# Mutating a nanobody against protein adenylyltransferase

Target, protein adenylyltransferase: MRRDAALKILREHKQELEGRYGVTRLGIFGSVARDEAAEDSDVDVVVEMAPDLFGRASLKEELETILGAKVDLVRYWRRMNHYLKRRIDMEAHYV

Starting nanobody, numbered sequentially: QVKLEESGGGLVQAGRSLRLSCAASEHLGSLFLFGWFRQAPGKERESVAVIVIRSGRTSYADSVKGRFTISRDNAKKTLYLQMNSLKPEDTAVYYCAAGRDPFTRDLSWGQGTQVTVSS

In silico complex, binder last:
């Protein structure tokens, strides 16, 4: 999936996802964000939201539906893995 | 609405184990999510463990990882929470919860079962 296509889809659904899941930020990172992904690559999605295991499971399912691709969903938070946090800080494109 | 009934709560010494059960009124295959929340006195309700029914994928709160295990028995329409190495901070009312549809976020809730961990 191309970077701009993923960002357009997320932007179109952003307000609904914020209301439904309490998402305060929504973005992509990884190969799609670098515009280096194959067409069938997973989409790495980053969100800021409260810790909600049920909500994250539902959000992942909804994101896979609207993007038409497998999604690796990551919650951004202060004590997350430092390597992953740094990578997201460098690569993420937020909508 | 699926009806949920928790059991297995009680008073237990720190370091001991307890198993909670949650009986559902319908076949688990009709659910998307099934899992456990807890609420300690003066605190907000928090998710503890969840299973995505179709995939079997499980997730846990960081505070319980390695100590708690969620599992299910489809024939008995029952979800379990095995709680090992219990700590006083695990003291709470434990609720099971189920969702049928990922897109509506409507959860059915049990009435709760008290777990008290003494030092």
């Amino acid at each position: 999936m191309r970077r701009d296509a993923a960002l357009k889809i997320l932007r179109e659904h952003k307000q609904e996802l914020e209301g439904r899941y309490g998402v305060t930020r929504l973005g992509i990172f990884g190969s799609v964000a670098r515009d280096e992904a194959a067409e069938d690559s997973d989409v790495d999605v980053v969100v800021e939201m409260a810790p909600d295991l049920f909500g994250r499971a539902s959000l992942k399912e909804e994101l896979e539906t609207i993007l038409g691709a497998k999604v690796d969903l990551v919650r951004y938070w202060r004590r997350m893995n430092h390597y992953l946090k740094r990578r997201i800080d460098m690569e993420a494109h937020y909508v | 609405q699926v009806k949920l009934e928790e059991s297995g709560g009680g008073l237990v010494q720190a370091g001991r184990s307890l198993r909670l059960s949650c009986a559902a009124s319908e076949h688990l295959g009709s659910l998307f999510l099934f899992g456990w929340f807890r609420q300690a006195p003066g605190k907000e309700r928090e998710s503890v463990a969840v299973i995505v029914i179709r995939s079997g994928r499980t997730s846990y709160a960081d505070s319980v990882k390695g100590r708690f295990t969620i599992s299910r028995d489809n024939a008995k329409k029952t979800l379990y929470l095995q709680m090992n190495s219990l700590k006083p901070e695990d003291t709470a009312v434990y609720y099971c919860a189920a969702g049928r549809d990922p897109f509506t976020r409507d959860l059915s809730w049990g009435q709760g079962t008290q777990v008290t961990v003494s030092s």

All structures and binding outcomes here are computed predictions, and no experiment supports them.

## L33V

Binder L33 in CDR1 touches target F54 and A57. What does shortening it to valine do?

Result: Predicted binding is about unchanged, and the starting design remains the incumbent, the best so far. V33 keeps F54 but loses A57, suggesting that the latter contact matters little here.

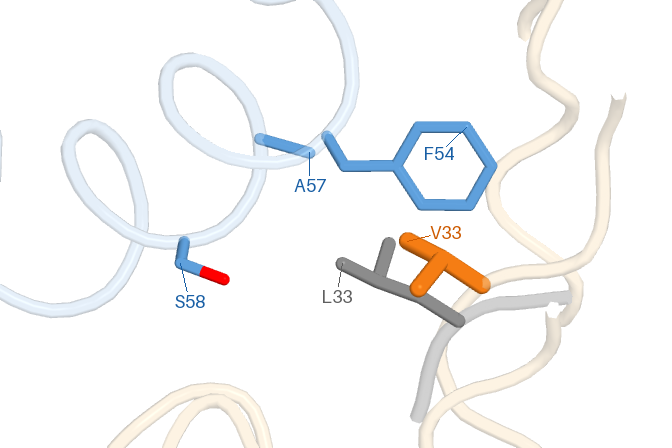
L33V beside target F54, A57 and S58, with the old side chain gray, the new orange and target residues blue. These views use one predicted model apiece and draw its polar contacts as dashes; a bond that most other predictions lack is treated as absent in the text.

## S59W, G99L and D101P

Binder S59 in CDR2 grazes target L53, while G99 and D101 in CDR3 make no stable contact. How do tryptophan, leucine and proline fare?

Result: The mutant is predicted to bind better and becomes the incumbent. W59 lies against target L53, R56, A57 and K60, and binder R57 gains a salt bridge to target E64. The broad indole plausibly buries more surface, though L99 and P101, still without stable contacts, may help by shaping CDR3.

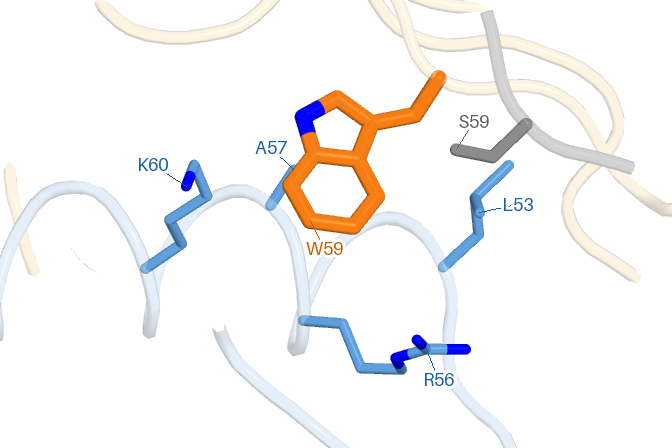
S59W with target L53, R56, A57 and K60.

## S55N, R57Y and L107R

In CDR2, S55 brushes target E61, and R57 forms salt bridges with target E61 and E64 while lying against like-charged K60. CDR3's L107 touches target F54. What if they become asparagine, tyrosine and arginine?

Result: This combination underperforms in silico. R107 keeps F54 and pairs with target D52, but N55 has no stable contact and Y57 only skims target K60 and K70. Losing R57's salt bridges may outweigh the gain.

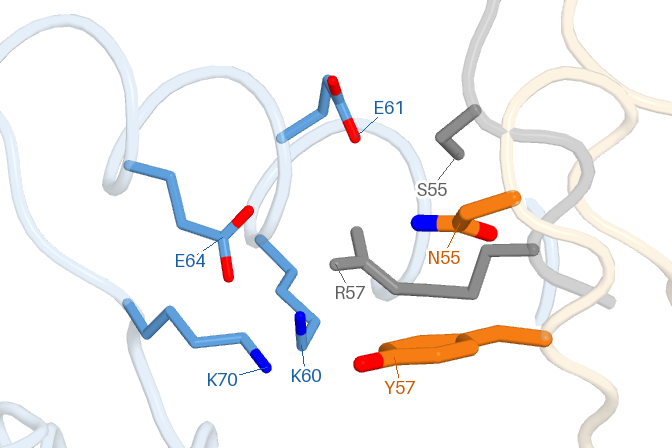
R57Y and S55N with target K60, E61, E64 and K70.

## T104V

CDR3's T104 has only glancing contact with target R20. Does swapping its hydroxyl for a methyl matter?

Result: The mutant comes out behind in the prediction. V104 has no stable contact, binder F103 loses its packing against R20, and binder R57 loses target E64. The hydroxyl may help set the loop's shape.

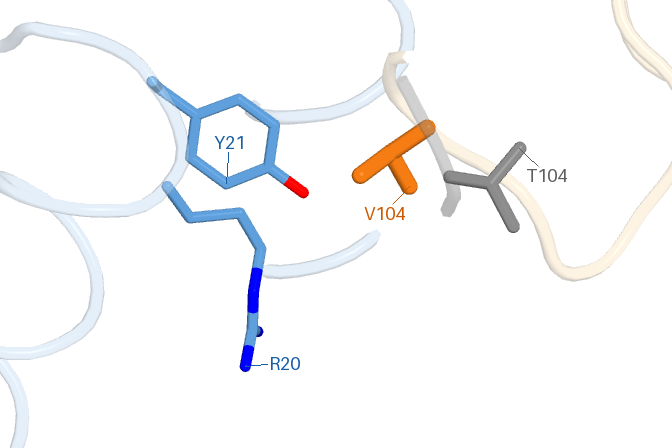
T104V near target R20 and Y21, with the old binder overlaid on the new pose.

## V50I, R57L and F103E

In CDR2, V50 touches target L53 and F54, and R57 meets K60, E61 and E64. CDR3's F103 lies against target R20, E61 and E62. How do isoleucine, leucine and glutamate compare?

Result: Predicted binding is far worse, and no reliable pose emerges. Repulsion between E103 and the target glutamates is plausible, but the mutations cannot be separated.

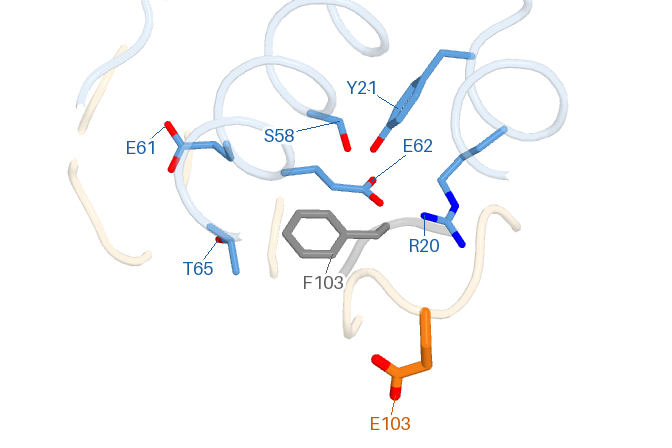
F103E overlaid on the earlier pose, near target R20, E61 and E62.

## F32L and R105Q

CDR1's F32 rests on target S58 and E61, while CDR3's R105 now just grazes target G19. What follows from leucine and glutamine?

Result: The pair outperforms the incumbent in silico and is carried forward. Neither new residue makes a stable contact, but binder L99 now reaches target F54. The loops may settle differently, though the contacts do not clearly explain the gain.

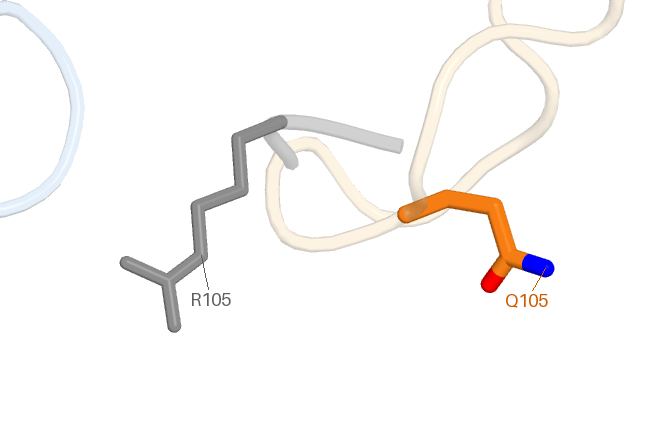
R105Q, with the old binder overlaid on the new pose and no target residue close enough to draw.

## F103N

Binder F103 lies across target E61 and E62. What does a small, polar asparagine do there?

Result: The mutant is predicted to bind far worse and cannot be placed reliably. The phenyl ring probably covers the glutamates' nonpolar stems in a way asparagine cannot.

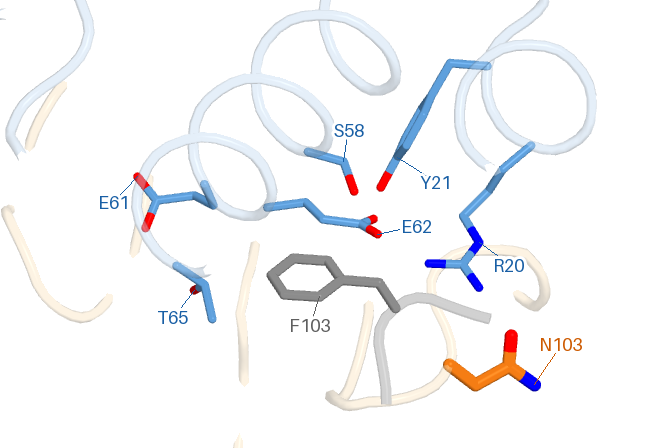
F103N with target R20, E61, E62 and T65.

## R57S, F103Y and L107I

Binder R57 touches target K60, F103 touches E61 and E62, and L107 touches F54. How do serine, tyrosine and isoleucine fare?

Result: They come out far behind in the prediction. S57 loses contact, I107 keeps F54, and Y103 shifts to target R20, Y21 and S58. The added hydroxyl may displace the ring, although the other mutations could share the blame.

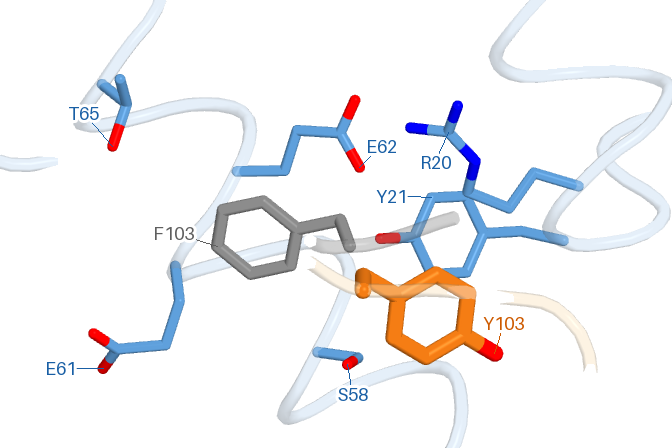
F103Y with target R20, Y21, S58, E61 and E62.

## L99W

CDR3's L99 sits against target F54. What happens with a larger tryptophan?

Result: It underperforms by a wide margin in silico, with no dependable pose. The space beside F54 is probably too tight for an indole.

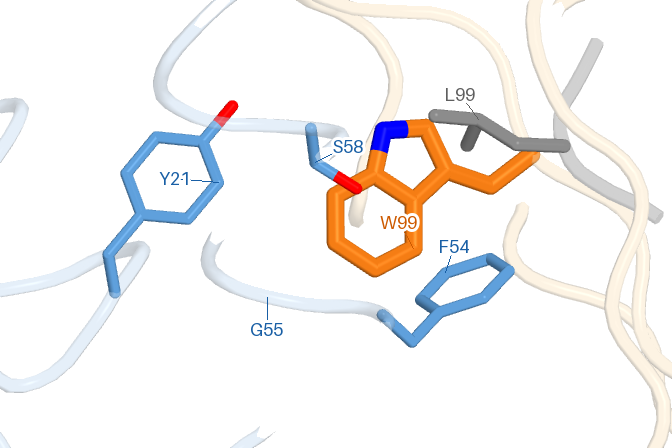
L99W with target Y21, F54, G55 and S58.

## G35P

CDR1's G35 hardly reaches target F54. What does proline change?

Result: The mutant comes out ahead in the prediction and becomes the incumbent. P35 presses against F54, and binder Q105 gains contact with target R20. The compact ring likely fills a gap left by glycine and may stiffen the backbone.

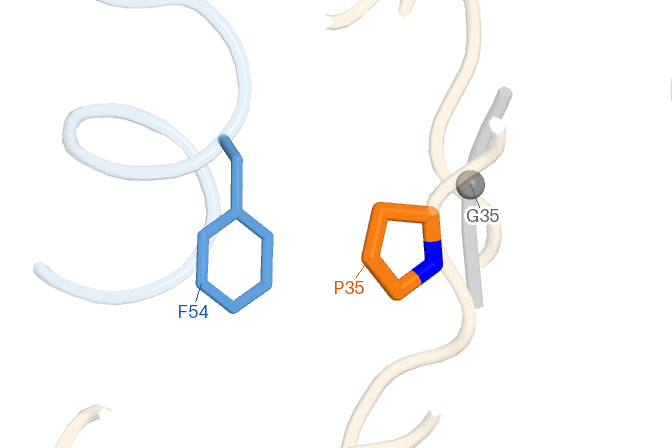
G35P with target F54.

## V52Q and R57S

In CDR2, V52 touches target E61 and R57 touches target K60. What do glutamine and serine bring?

Result: The pair is predicted to bind far worse. Q52 hydrogen-bonds to target K60, E61 and E64, but S57 loses contact, W59 loses target R56, and CDR3 loses interactions with target R20. The new bonds may not repay the cost of shedding water and disturbing the packing.

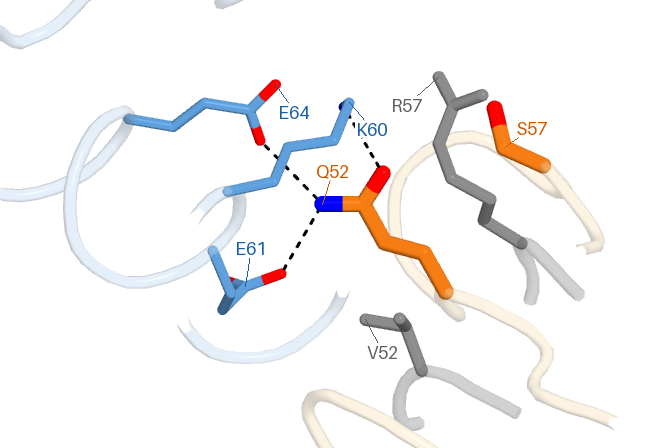
V52Q and R57S with target K60, E61 and E64.

## R100H

CDR3's R100 has no lasting target contact. Does histidine make a difference?

Result: The prediction is about level, so the incumbent stays. H100 also makes no stable contact, which probably explains the tolerance.

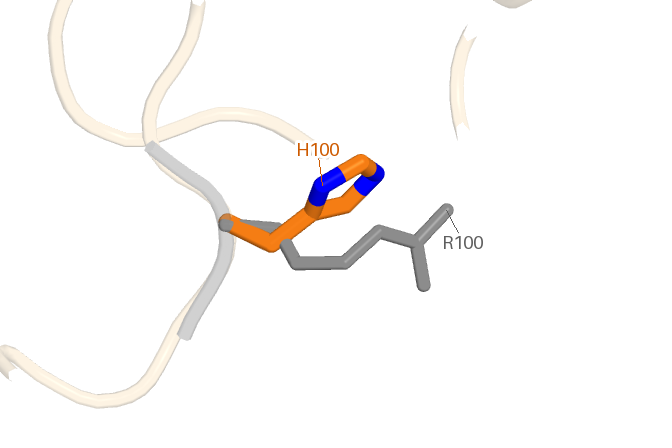
R100H, with no target residue close enough to draw.

## L99V and L107V

Binder L99 and L107 both touch target F54. What if each shrinks to valine?

Result: The mutant falls far behind in the prediction. Both valines still reach F54, but binder L33 loses target F54 and A57, and Q105 loses target Y21. Shorter side chains may keep their contact only by pulling neighbors out of position.

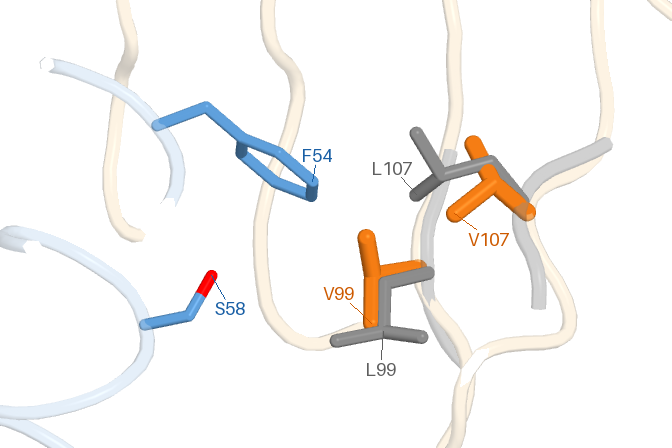
L99V and L107V with target F54 and S58.

## R57W, W59E and F103S

Binder R57 touches target K60, while W59 spans L53, R56, A57 and K60. Binder F103 covers target E61 and E62, its backbone hydrogen-bonding to R20. How do tryptophan, glutamate and serine compare?

Result: In silico, the mutant underperforms heavily. W57 meets A57 and K60, and E59 keeps L53 and forms a salt bridge with R56, but S103 disengages. The new contacts apparently cannot replace the aromatic packing at 59 and 103.

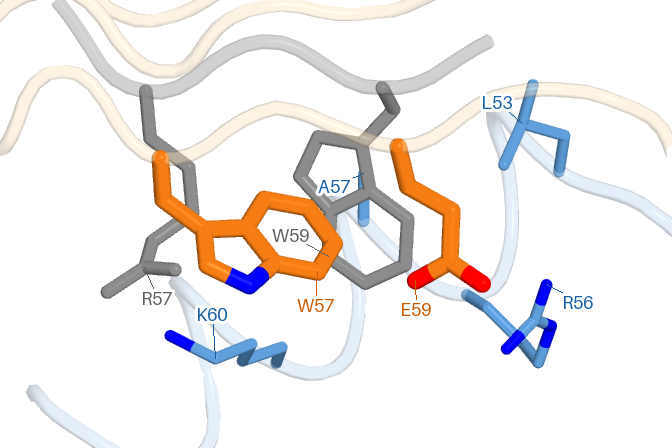
W59E and R57W with target L53, R56, A57 and K60.

## P35W and L107V

Binder P35 and L107 both rest on target F54. What if the first grows to tryptophan and the second shrinks to valine?

Result: Binding is predicted to be far worse, and the pose changes. Both residues leave F54, W35 for target G22 and L53, and V107 for target D52 and L53. Tryptophan may crowd out the F54 ring.

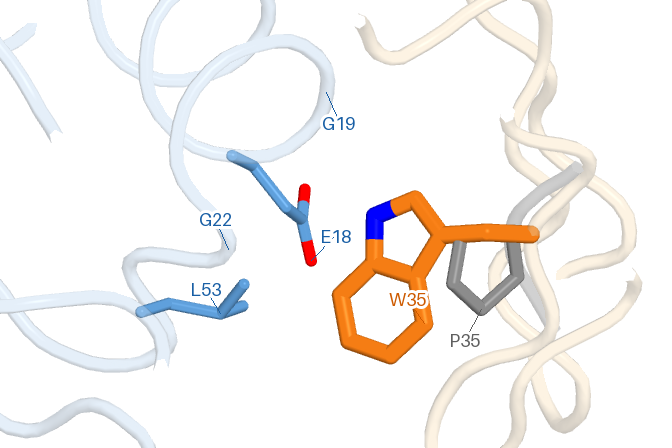
P35W near target E18, G19, G22 and L53, with the old binder overlaid on the new pose.

## R57S, W59S and Q105R

Binder R57 touches target K60, W59 covers L53, R56, A57 and K60, and Q105 meets R20 and Y21. What do two serines and an arginine do?

Result: The mutant is predicted to bind worse. R105 keeps R20 and Y21, adding a hydrogen bond to R20's backbone, contact with target F54 and a salt bridge to target D52. However, S57 loses contact and S59 only brushes L53, losses that probably dominate.

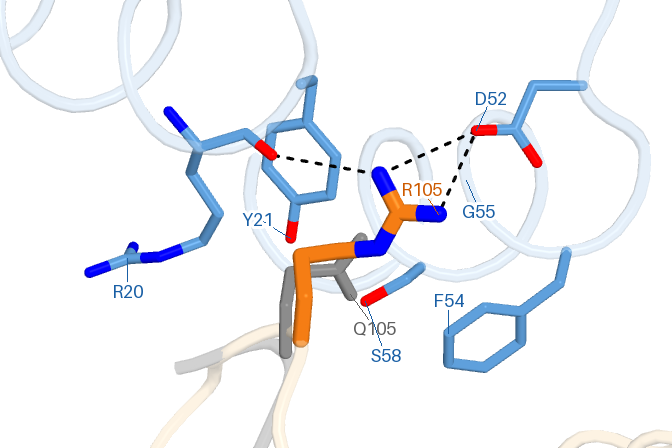
Q105R with target R20, Y21, D52 and F54.

## V52I and L107Y

Binder V52 touches target E61, and L107 touches target F54. How do the larger isoleucine and tyrosine fare?

Result: They come out far behind in the prediction, without a trustworthy pose. Crowding around F54 is a possible cause, but neither mutation is tested alone.

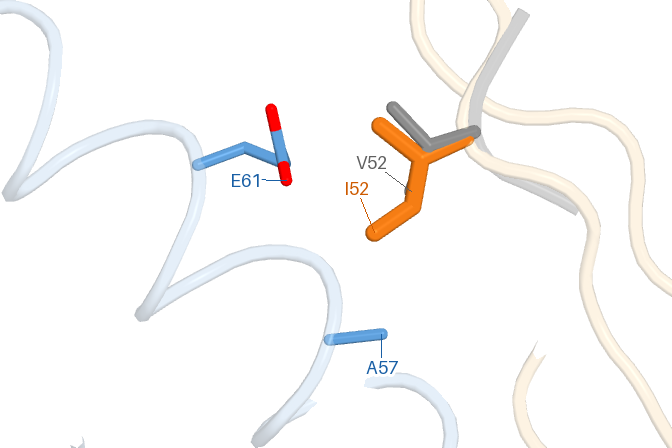
V52I overlaid on the earlier pose, near target A57 and E61.

## What the predictions favor

The best design carries F32L, G35P, S59W, G99L, D101P and R105Q, and is predicted to bind far better than the start.

Final sequence: QVKLEESGGGLVQAGRSLRLSCAASEHLGSLLLFPWFRQAPGKERESVAVIVIRSGRTWYADSVKGRFTISRDNAKKTLYLQMNSLKPEDTAVYYCAALRPPFTQDLSWGQGTQVTVSS

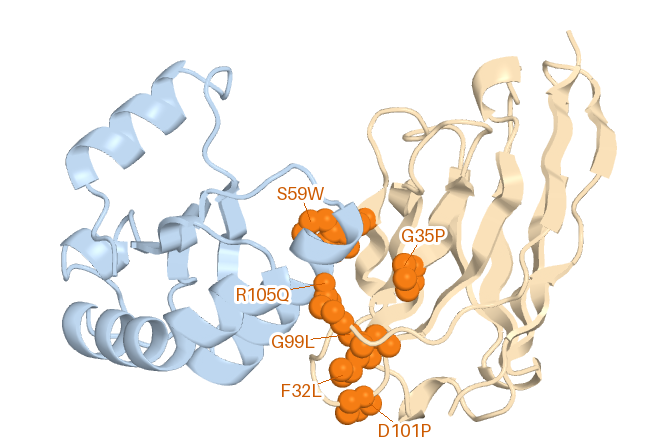
The final complex, with the target pale blue, the binder pale orange and side chains that differ from the start as orange spheres.

The predictions favor a snug hydrophobic pocket around target F54, built from binder L33, P35, F37, V50, L99 and L107. Size matters: proline suits 35, and leucine suits 99 and 107.

Along the target's helices, they favor aromatic cover, with binder W59 over L53, R56, A57 and K60, and binder F103 over E61 and E62. At the edges, binder V52, R57 and Q105 meet target E61, K60 and R20, respectively. Every mutant replacing R57 falls behind, though always alongside other mutations.

The predictions argue against overfilling or trimming both leucines of the F54 pocket, placing polar residues at 103, replacing T104 with valine, and trading broad packing for extra hydrogen bonds or salt bridges.